# Antibody Fv design against a bacterial MoaD/ThiS family protein

The starting design is an antibody Fv that sits across short helical stretches and neighboring loops of a bacterial MoaD/ThiS family protein. All structures and binding outcomes here come from computation, not measurement.

Target: MLTVRLTPHLKRFFPVPDEVQVDATTLPEMVQRLDDLWPGLGFYVVDERGALRENVAIWVDGTRLLDRSRFGEPVRDGAVVHVMQALSGG

Starting design: VH: EVQLVESGGGLIQPGGSLRLSCAASGLTLRYFVISWVRQAPGKGLEWVSVLYIAGNTYYAGSVKGRFTISRDNSKNTLYLQMNSLRAEDTAVYYCARIMLFGEMDVWGQGTTVTVSS VL: DIQMTQSPSSLSASVGDRVTITCRASQSVGIYLNWYQQKPGKAPKLLIYAVDFLQSGVPSRFSGSGSGTDFTLTISSLQPEDFATYYCQQDYDLEPITFGPGTKVDIK

This is the structural model for those sequences.
């Protein structure tokens, strides 16, 4: 069970809460659970090939996922995942 | 490969009607915000209409009440029904996918509508 | 409605020149400011989104900057394939979406 915190920019398109719990053991599975709840949301996180979109940043328990090849690796049960935009202000 | 292809343009007299189609491949239209954008000859880009994932629709003031955006999920196709056409509706019409920051990252090649007596 | 202006409306430049195009919104658009390139007879192509994020496949000589109401597209060293018309676009309020009037970049 993961605790997922979503960027407020998703609220432009989907009626998402600030936080949701999903039954997932990997980040791609987490994205699928989010898409099950809000159809179409997953495609704003991953592209058509299932790769994490370049403008999406993911944090797992306070550590940013920097190596995107690790997107498919297992995540500990009870982890807190932040799905944010990777944009810089400056 | 993600692709949008417009069709249904042509020559029509003022007051007439046309229905434009935007066929999608490599993406499922109902999961995305999709827009129509037009460009009159020698002019800039003008937003026309948008269809949101939840089904709500919005229109530019210049087309409101005359144009209707819709989607057929079984055909993976977006439509623009254009009624009461005017000479100023003459343009190339594009469909485009809108992403989270309003950016249009995928465009069709366009279909030309000419409204002339 | 949020009105968008661009400056200059057109310019002539040589290959290798640094080119700067500005876009001004009638009110703050936050980060909802995007840039497109369009060549004659072609659909627009997304270059930069959310002010300064480079779209995949776009050369690194393109960059964006700005905030609030004032935004800039920069081409650090103009290439022959960069002669085109450039548009800014906002979507701060979900409607209406508006585009700038365009800036045409021609060969000198």
């Amino acid at each position: 069970m993961l605790t997922v915190r979503l960027t407020p920019h998703l609220k432009r398109f989907f009626p998402v809460p600030d936080e949701v719990q999903v039954d997932a053991t990997t980040l791609p599975e987490m994205v699928q659970r989010l898409d099950d709840l809000w159809p179409g949301l997953g495609f704003y996180v991953v592209d058509e090939r299932g790769a994490l979109r370049e403008n999406v940043a993911i944090w797992v328990d306070g550590t940013r996922l920097l190596d995107r090849s690790r997107f498919g690796e297992p995540v500990r049960d009870g982890a807190v995942v932040h799905v944010m935009q990777a944009l810089s202000g400056g | 490969e993600v692709q949008l292809v417009e069709s249904g343009g042509g020559l029509i007299q003022p007051g007439g009607s046309l229905r434009l189609s935007c066929a999608a491949s490599g993406l499922t239209l109902r999961y995305f915000v999709i827009s129509w954008v037009r460009q009159a000859p020698g002019k800039g880009l003008e937003w026309v209409s948008v269809l949101y994932i939840a089904g709500n629709t919005y229109y530019a003031g210049s087309v409101k009440g005359r144009f209707t955006i819709s989607r057929d999920n079984s055909k993976n196709t977006l439509y623009l029904q254009m009624n009461s056409l005017r000479a100023e509706d003459t343009a190339v019409y594009y469909c485009a996918r809108i992403m989270l920051f309003g950016e249009m990252d995928v465009w069709g090649q366009g279909t030309t509508v000419t409204v002339s007596s | 409605d949020i009105q968008m202006t661009q400056s200059p409306s057109s310019l002539s430049a040589s290959v290798g020149d640094r080119v700067t195009i500005t876009c001004r919104a009638s009110q703050s658009v936050g980060i909802y400011l995007n840039w497109y390139q369009q060549k004659p007879g072609k659909a627009p192509k997304l270059l930069i989104y959310a002010v300064d994020f480079l779209q995949s496949g776009v050369p690194s000589r393109f960059s964006g900057s700005g905030s609030g109401t004032d935004f800039t597209l920069t081409i650090s060293s103009l290439q022959p394939e960069d002669f085109a018309t450039y548009y800014c676009q906002q979507d701060y309020d979900l409607e209406p979406i508006t585009f700038g009037p365009g800036t045409k970049v021609d060969i000198k």

Numbering is sequential along each chain. Binder residues are marked VH or VL, and unmarked residues are the target's.

CDR-H3 lies centrally, against His9, Leu10, Phe13, Tyr44 and Gln85. CDR-H1 and CDR-H2 cover a largely aromatic surface of Phe13, Phe14, Phe43 and Tyr44, while the light chain meets His9, Arg12, Asn55 and Leu87. Salt bridges join VH Arg97 to Glu48 and VL Asp91 to Arg12. Each step mutates the best design so far, called the reference.

## 1. VH Met99→Asp and VL Tyr49→Glu

VH Met99 in CDR-H3 packs against Tyr44, and framework VL Tyr49 against Asn55. After both mutations, the binder is predicted to show a large loss in affinity relative to the reference. No reliable pose emerges. Carboxylates are costly to bury and may suit these packing sites poorly, though either mutation could be responsible.

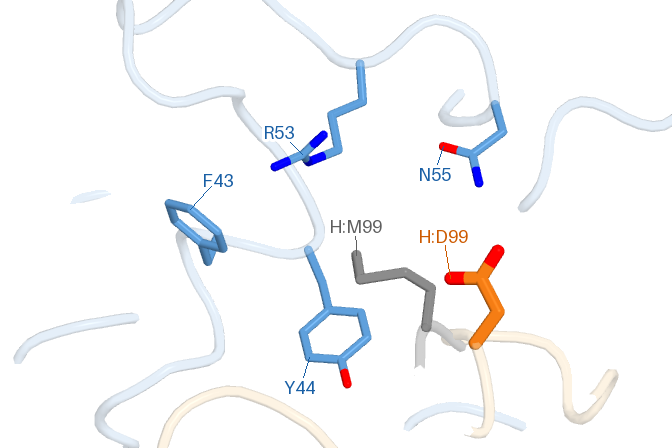
VH Met99→Asp near Phe43, Tyr44, Arg53 and Asn55, with the old side chain gray, the new one orange and target residues blue. Each close-up shows one of several predicted models, with close polar atoms joined by dashes; only those that persist from model to model count as bonds in the text.

## 2. VL Asp52→Val and VL Phe53→Leu

In CDR-L2, VL Asp52 grazes Ser88 and Gly89, while VL Phe53 rests on Asn55 and Leu87. Predicted affinity is essentially unaltered, and the reference stays. VL Leu53 keeps the Leu87 contact but not Asn55, and VL Val52 just brushes Leu87. This edge appears not to need an aromatic ring.

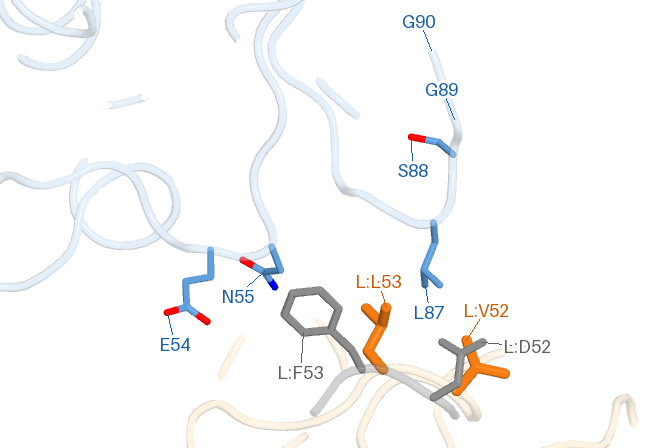
VL Asp52→Val and VL Phe53→Leu near Asn55, Leu87, Ser88 and Gly89.

## 3. VH Ile53→Leu and VH Arg97→Lys

VH Ile53 in CDR-H2 touches Phe14 and Tyr44. VH Arg97 in CDR-H3 pairs with Glu48, close to the like-charged Arg53. With the reference as the baseline, these mutations lower predicted affinity. The variant's placement is uncertain. Leucine branches differently and lysine has less reach than arginine, so shape may matter even when chemical class is kept.

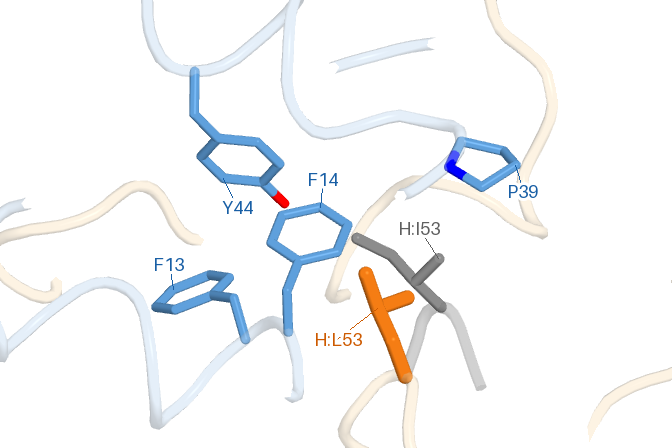
VH Ile53→Leu near Phe13, Phe14, Pro39 and Tyr44.

## 4. VH Tyr31→Asp and VH Phe101→Ile

VH Tyr31 in CDR-H1 covers Pro39, Gly40 and Phe43, and VH Phe101 in CDR-H3 lies against His9 and Gln85. If both mutations were made, binding would probably be severely compromised. There is no dependable pose to inspect. Losing both rings plausibly removes broad packing surfaces, and aspartate is a poor match for a nonpolar patch.

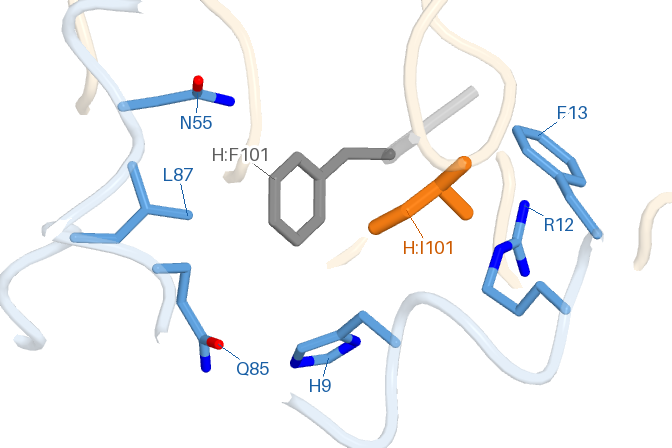
VH Phe101→Ile, with the variant laid onto the reference pose, near His9, Gln85 and Leu87.

## 5. VH Ile53→Leu and VL Tyr32→Phe

VH Ile53 contacts Phe14 and Tyr44, while VL Tyr32 in CDR-L1 hydrogen-bonds to His9 and packs against Arg12. The pair seems, in the prediction, strongly unfavorable to binding. The model cannot place this variant with confidence. Phenylalanine lacks the hydroxyl that probably bonds to His9, but VH Leu53, shared with step 3, may also contribute.

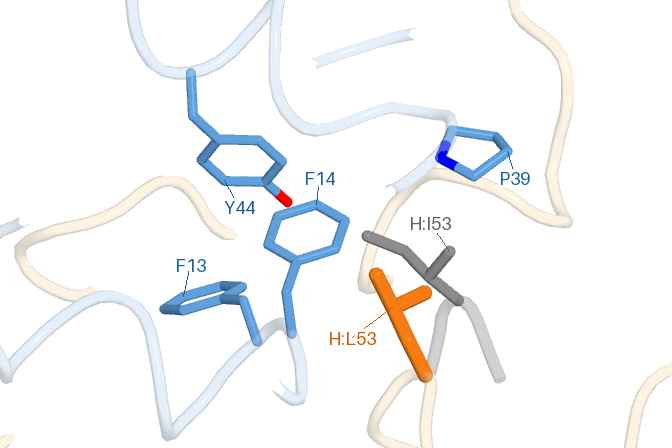
VH Ile53→Leu beside Phe13, Phe14 and Tyr44.

## 6. VH Leu100→Phe and VL Asp91→Gln

VH Leu100 nestles among His9, Leu10 and Phe13, and VL Asp91 in CDR-L3 forms a salt bridge with Arg12. Both also make backbone hydrogen bonds with Arg12. After these mutations, the binder is expected to lose affinity. Its pose is unresolved. The larger ring may crowd the leucine's site, and neutral glutamine cannot form the salt bridge.

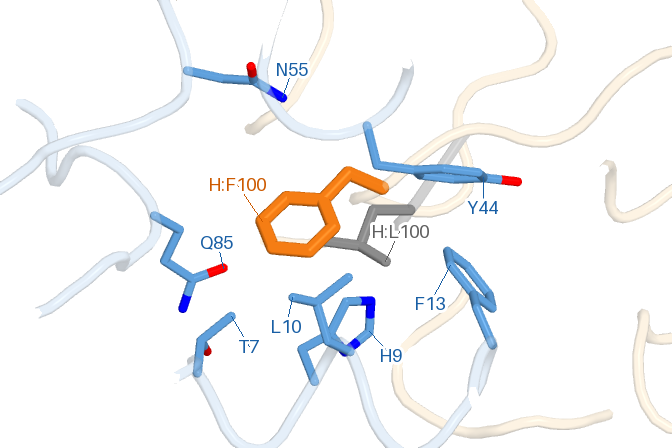
VH Leu100→Phe among His9, Leu10, Phe13 and Tyr44.

## 7. VH Ile53→Phe and VL Tyr49→Gly

VH Ile53 sits against Phe14 and Tyr44, and VL Tyr49 against Asn55. The pair's predicted affinity class is compromised. No trustworthy binding arrangement results. Phenylalanine may fit the isoleucine's space poorly, and glycine leaves no side chain to meet Asn55, but their effects cannot be separated.

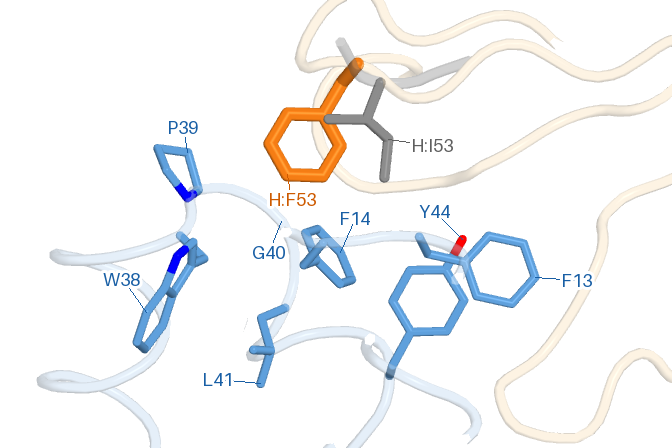
VH Ile53→Phe near Phe13, Phe14, Pro39 and Tyr44.

## 8. VH Ile34→Met and VH Tyr52→Phe

VH Ile34 in CDR-H1 has no steady target contact, and VH Tyr52 in CDR-H2 packs against Phe13. Against the reference, these mutations raise predicted affinity greatly, and both are carried forward.

VH Phe52 keeps the Phe13 contact, and VH Met34 stays off the target. VH Ile98 gains a backbone hydrogen bond with Tyr44, while VH Ile53 stops touching that residue. Dropping the hydroxyl may suit the nonpolar Phe13, and methionine may reseat the loops from beneath. Neither can be credited alone.

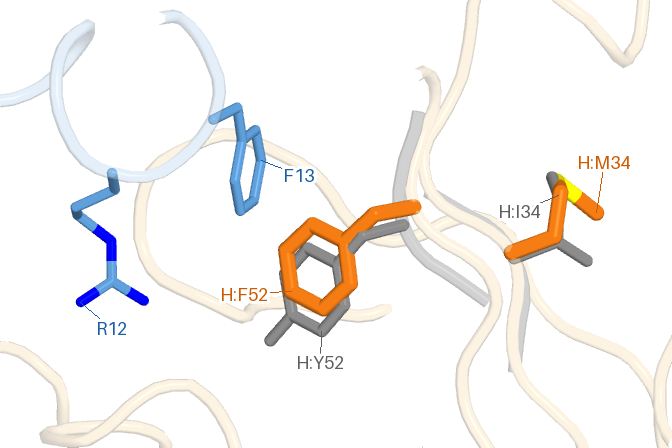
VH Tyr52→Phe and VH Ile34→Met, shown with Arg12 and Phe13.

## 9. VH Phe101→Ile and VL Pro96→Ala

VH Phe101 packs against His9 and Gln85, whereas VL Pro96 in CDR-L3 makes no lasting target contact. With both replaced, binding would probably be weakened, so the reference stands.

VH Ile101 touches His9 and Leu87 but not Gln85. VH Leu100 gains Tyr44 and VL Tyr32 packs on His9, but VH Val2 leaves Glu48, and VH Leu100 and VL Tyr92 lose backbone hydrogen bonds with Arg12. A branched side chain may seat CDR-H3 less well than a flat ring.

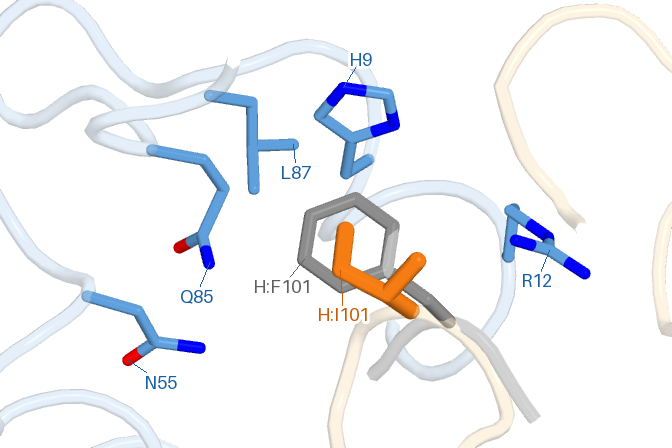
VH Phe101→Ile near His9, Arg12, Gln85 and Leu87.

## 10. VH Phe101→Ile and VL Gln55→Glu

The VH Phe101 ring lies on His9 and Gln85, and VL Gln55 in CDR-L2 has no steady target partner. Placed in the reference, this pair appears highly unfavorable to modelled binding.

VH Ile101 retains both neighbors, and VL Glu55 gains none. VH Leu100 adds packing on Tyr44, VL Ile31 on Leu87 and VL Tyr32 on His9, while VL Tyr92 loses its bond to Arg12. These shifts hardly explain so large a drop, but VH Ile101 is common to steps 4, 9 and 10, which casts suspicion on it.

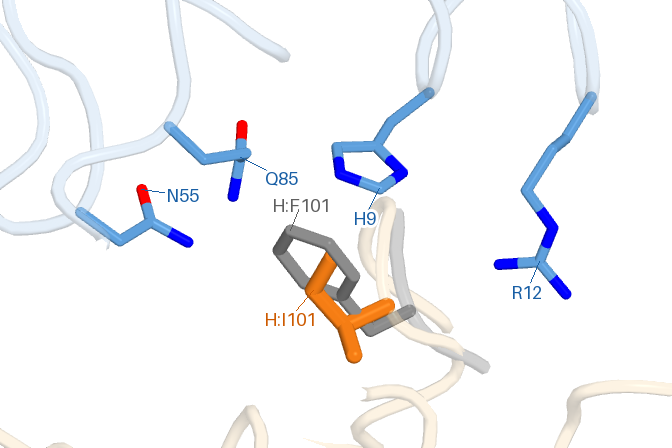
VH Phe101→Ile beside His9, Asn55 and Gln85.

## 11. VL Phe53→Gly and VL Pro96→Ala

VL Phe53 now rests on Ala86, Leu87 and Ser88, and VL Pro96 remains off the target. After both mutations, the binder shows a predicted gain in affinity and becomes the reference.

Neither new residue holds a target contact, and the VL Tyr92 bond to Arg12 disappears, so contacts do not explain the gain. As in step 2, the VL Phe53 ring seems dispensable. The presence of VL Ala96 here also points to VH Ile101 as the likelier problem in step 9.

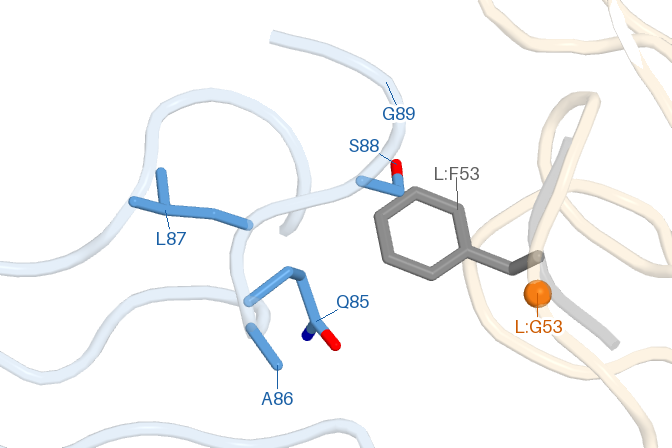
VL Phe53→Gly near Ala86, Leu87 and Ser88.

## 12. VH Leu100→Ile and VH Phe101→Val

VH Leu100 touches His9, Leu10, Phe13 and Gln85 and makes a backbone hydrogen bond with Arg12. VH Phe101 lies on His9 and Gln85. The computed affinity class for this pair is severely compromised.

VH Ile100 keeps only His9 and Leu10, while VH Val101 retains its neighbors. New hydrogen bonds, from VL Tyr49 to Ala86, VL Asp52 to Ser88 and VL Ser56 to Glu54, do not compensate. Adjacent β-branched residues may fill the center of the site poorly.

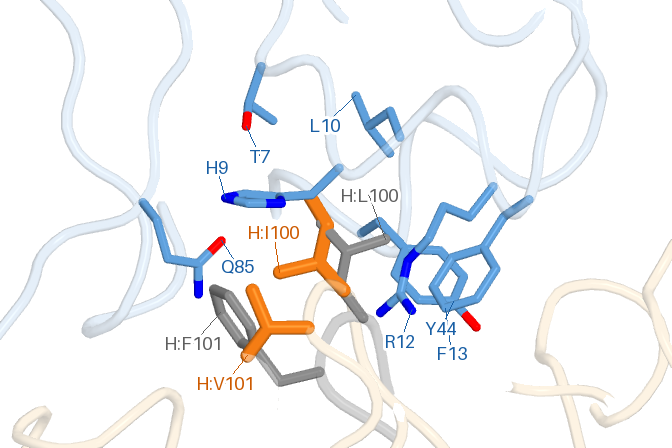
VH Leu100→Ile and VH Phe101→Val near His9, Leu10, Arg12, Phe13 and Gln85.

## 13. VL Gln55→Glu and VL Ile97→Thr

Neither VL Gln55 nor VL Ile97, in CDR-L3, steadily touches the target. Relative to the reference, the mutations raise predicted affinity, and both are kept.

The new residues also stay off the target, so any benefit is presumably indirect, perhaps through loop support or overall charge. VL Glu55 is tolerated here, further implicating VH Ile101 in step 10.

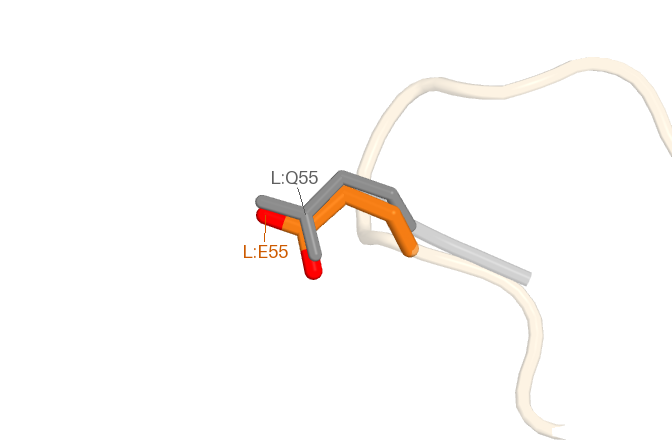
VL Gln55→Glu, with no target residue close enough to be drawn.

## 14. VH Tyr31→Ser and VH Phe101→Trp

VH Tyr31 spans Pro39, Gly40 and Phe43, and VH Phe101 meets His9 and Gln85. If these mutations were made, binding would probably suffer, so neither is kept.

VH Ser31 reaches only Phe43, and VH Trp101 trades His9 for Asn55 while keeping Gln85. Serine seems too small to cover its patch, and the larger indole may not settle where phenylalanine does.

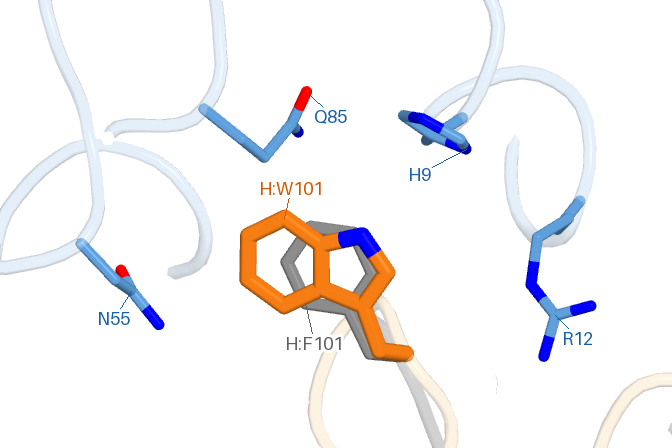
VH Phe101→Trp near His9, Asn55 and Gln85.

## 15. VL Tyr49→Arg and VL Asp91→Val

VL Tyr49 packs against Asn55, and VL Asp91 holds Arg12 through a salt bridge and a backbone hydrogen bond. This pair seems very unfavorable to predicted binding and is not kept.

VL Arg49 still meets Asn55, and VL Val91 keeps the backbone bond, but the salt bridge is gone. VH Leu100 loses Arg12 and Phe13, though VL Leu94 gains Phe13. As in step 6, Arg12 may be missing its countercharge, although the added arginine could contribute.

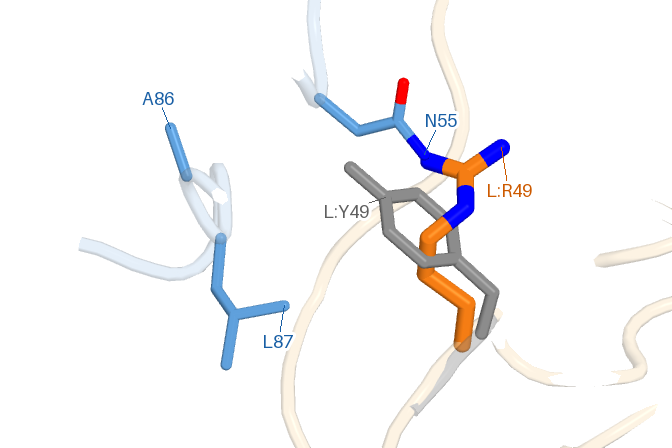
VL Tyr49→Arg near Asn55, Ala86 and Leu87.

## The final design

The best design is the reference from step 13, with a confidently modelled interface and far better predicted binding than the start. It carries VH Ile34→Met, VH Tyr52→Phe, VL Phe53→Gly, VL Gln55→Glu, VL Pro96→Ala and VL Ile97→Thr.

Final design: VH: EVQLVESGGGLIQPGGSLRLSCAASGLTLRYFVMSWVRQAPGKGLEWVSVLFIAGNTYYAGSVKGRFTISRDNSKNTLYLQMNSLRAEDTAVYYCARIMLFGEMDVWGQGTTVTVSS VL: DIQMTQSPSSLSASVGDRVTITCRASQSVGIYLNWYQQKPGKAPKLLIYAVDGLESGVPSRFSGSGSGTDFTLTISSLQPEDFATYYCQQDYDLEATTFGPGTKVDIK

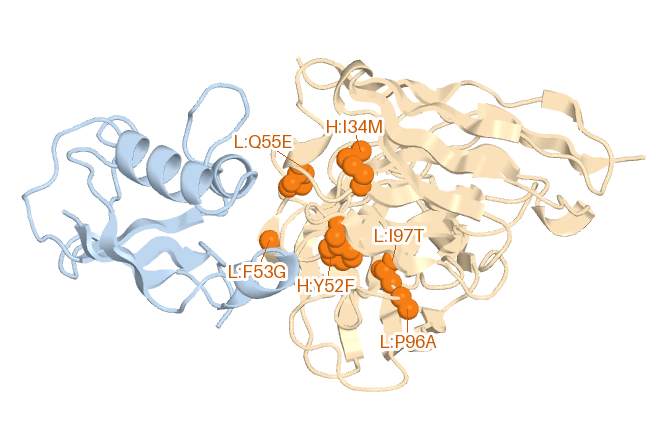
The final complex, with the target pale blue, the binder pale orange and side chains that differ from the start as orange spheres.

## What this target wants

Because mutations came in pairs, preferences at single positions are inferences. The predictions favor a closely fitted hydrophobic center, with VH Leu100 among His9, Leu10 and Phe13, and VH Phe101 against His9 and Gln85. Every variant with a β-branched or larger residue at either position fares worse.

Around that center, they favor aromatic and nonpolar packing: VH Tyr31 over Pro39 to Phe43, VH Phe52 on Phe13, VH Ile53 on Phe14, VH Met99 on Tyr44 and VL Tyr49 on Asn55. The polar partners to preserve are acidic VL Asp91 for Arg12, basic VH Arg97 for Glu48 and hydrogen-bonding VL Tyr32 for His9.

The predictions argue against putting charges into packing sites, removing the acid beside Arg12, or assuming a conservative swap is harmless. They leave the most freedom at VL position 53, where no bulk seems needed, and at loop positions that do not touch the target.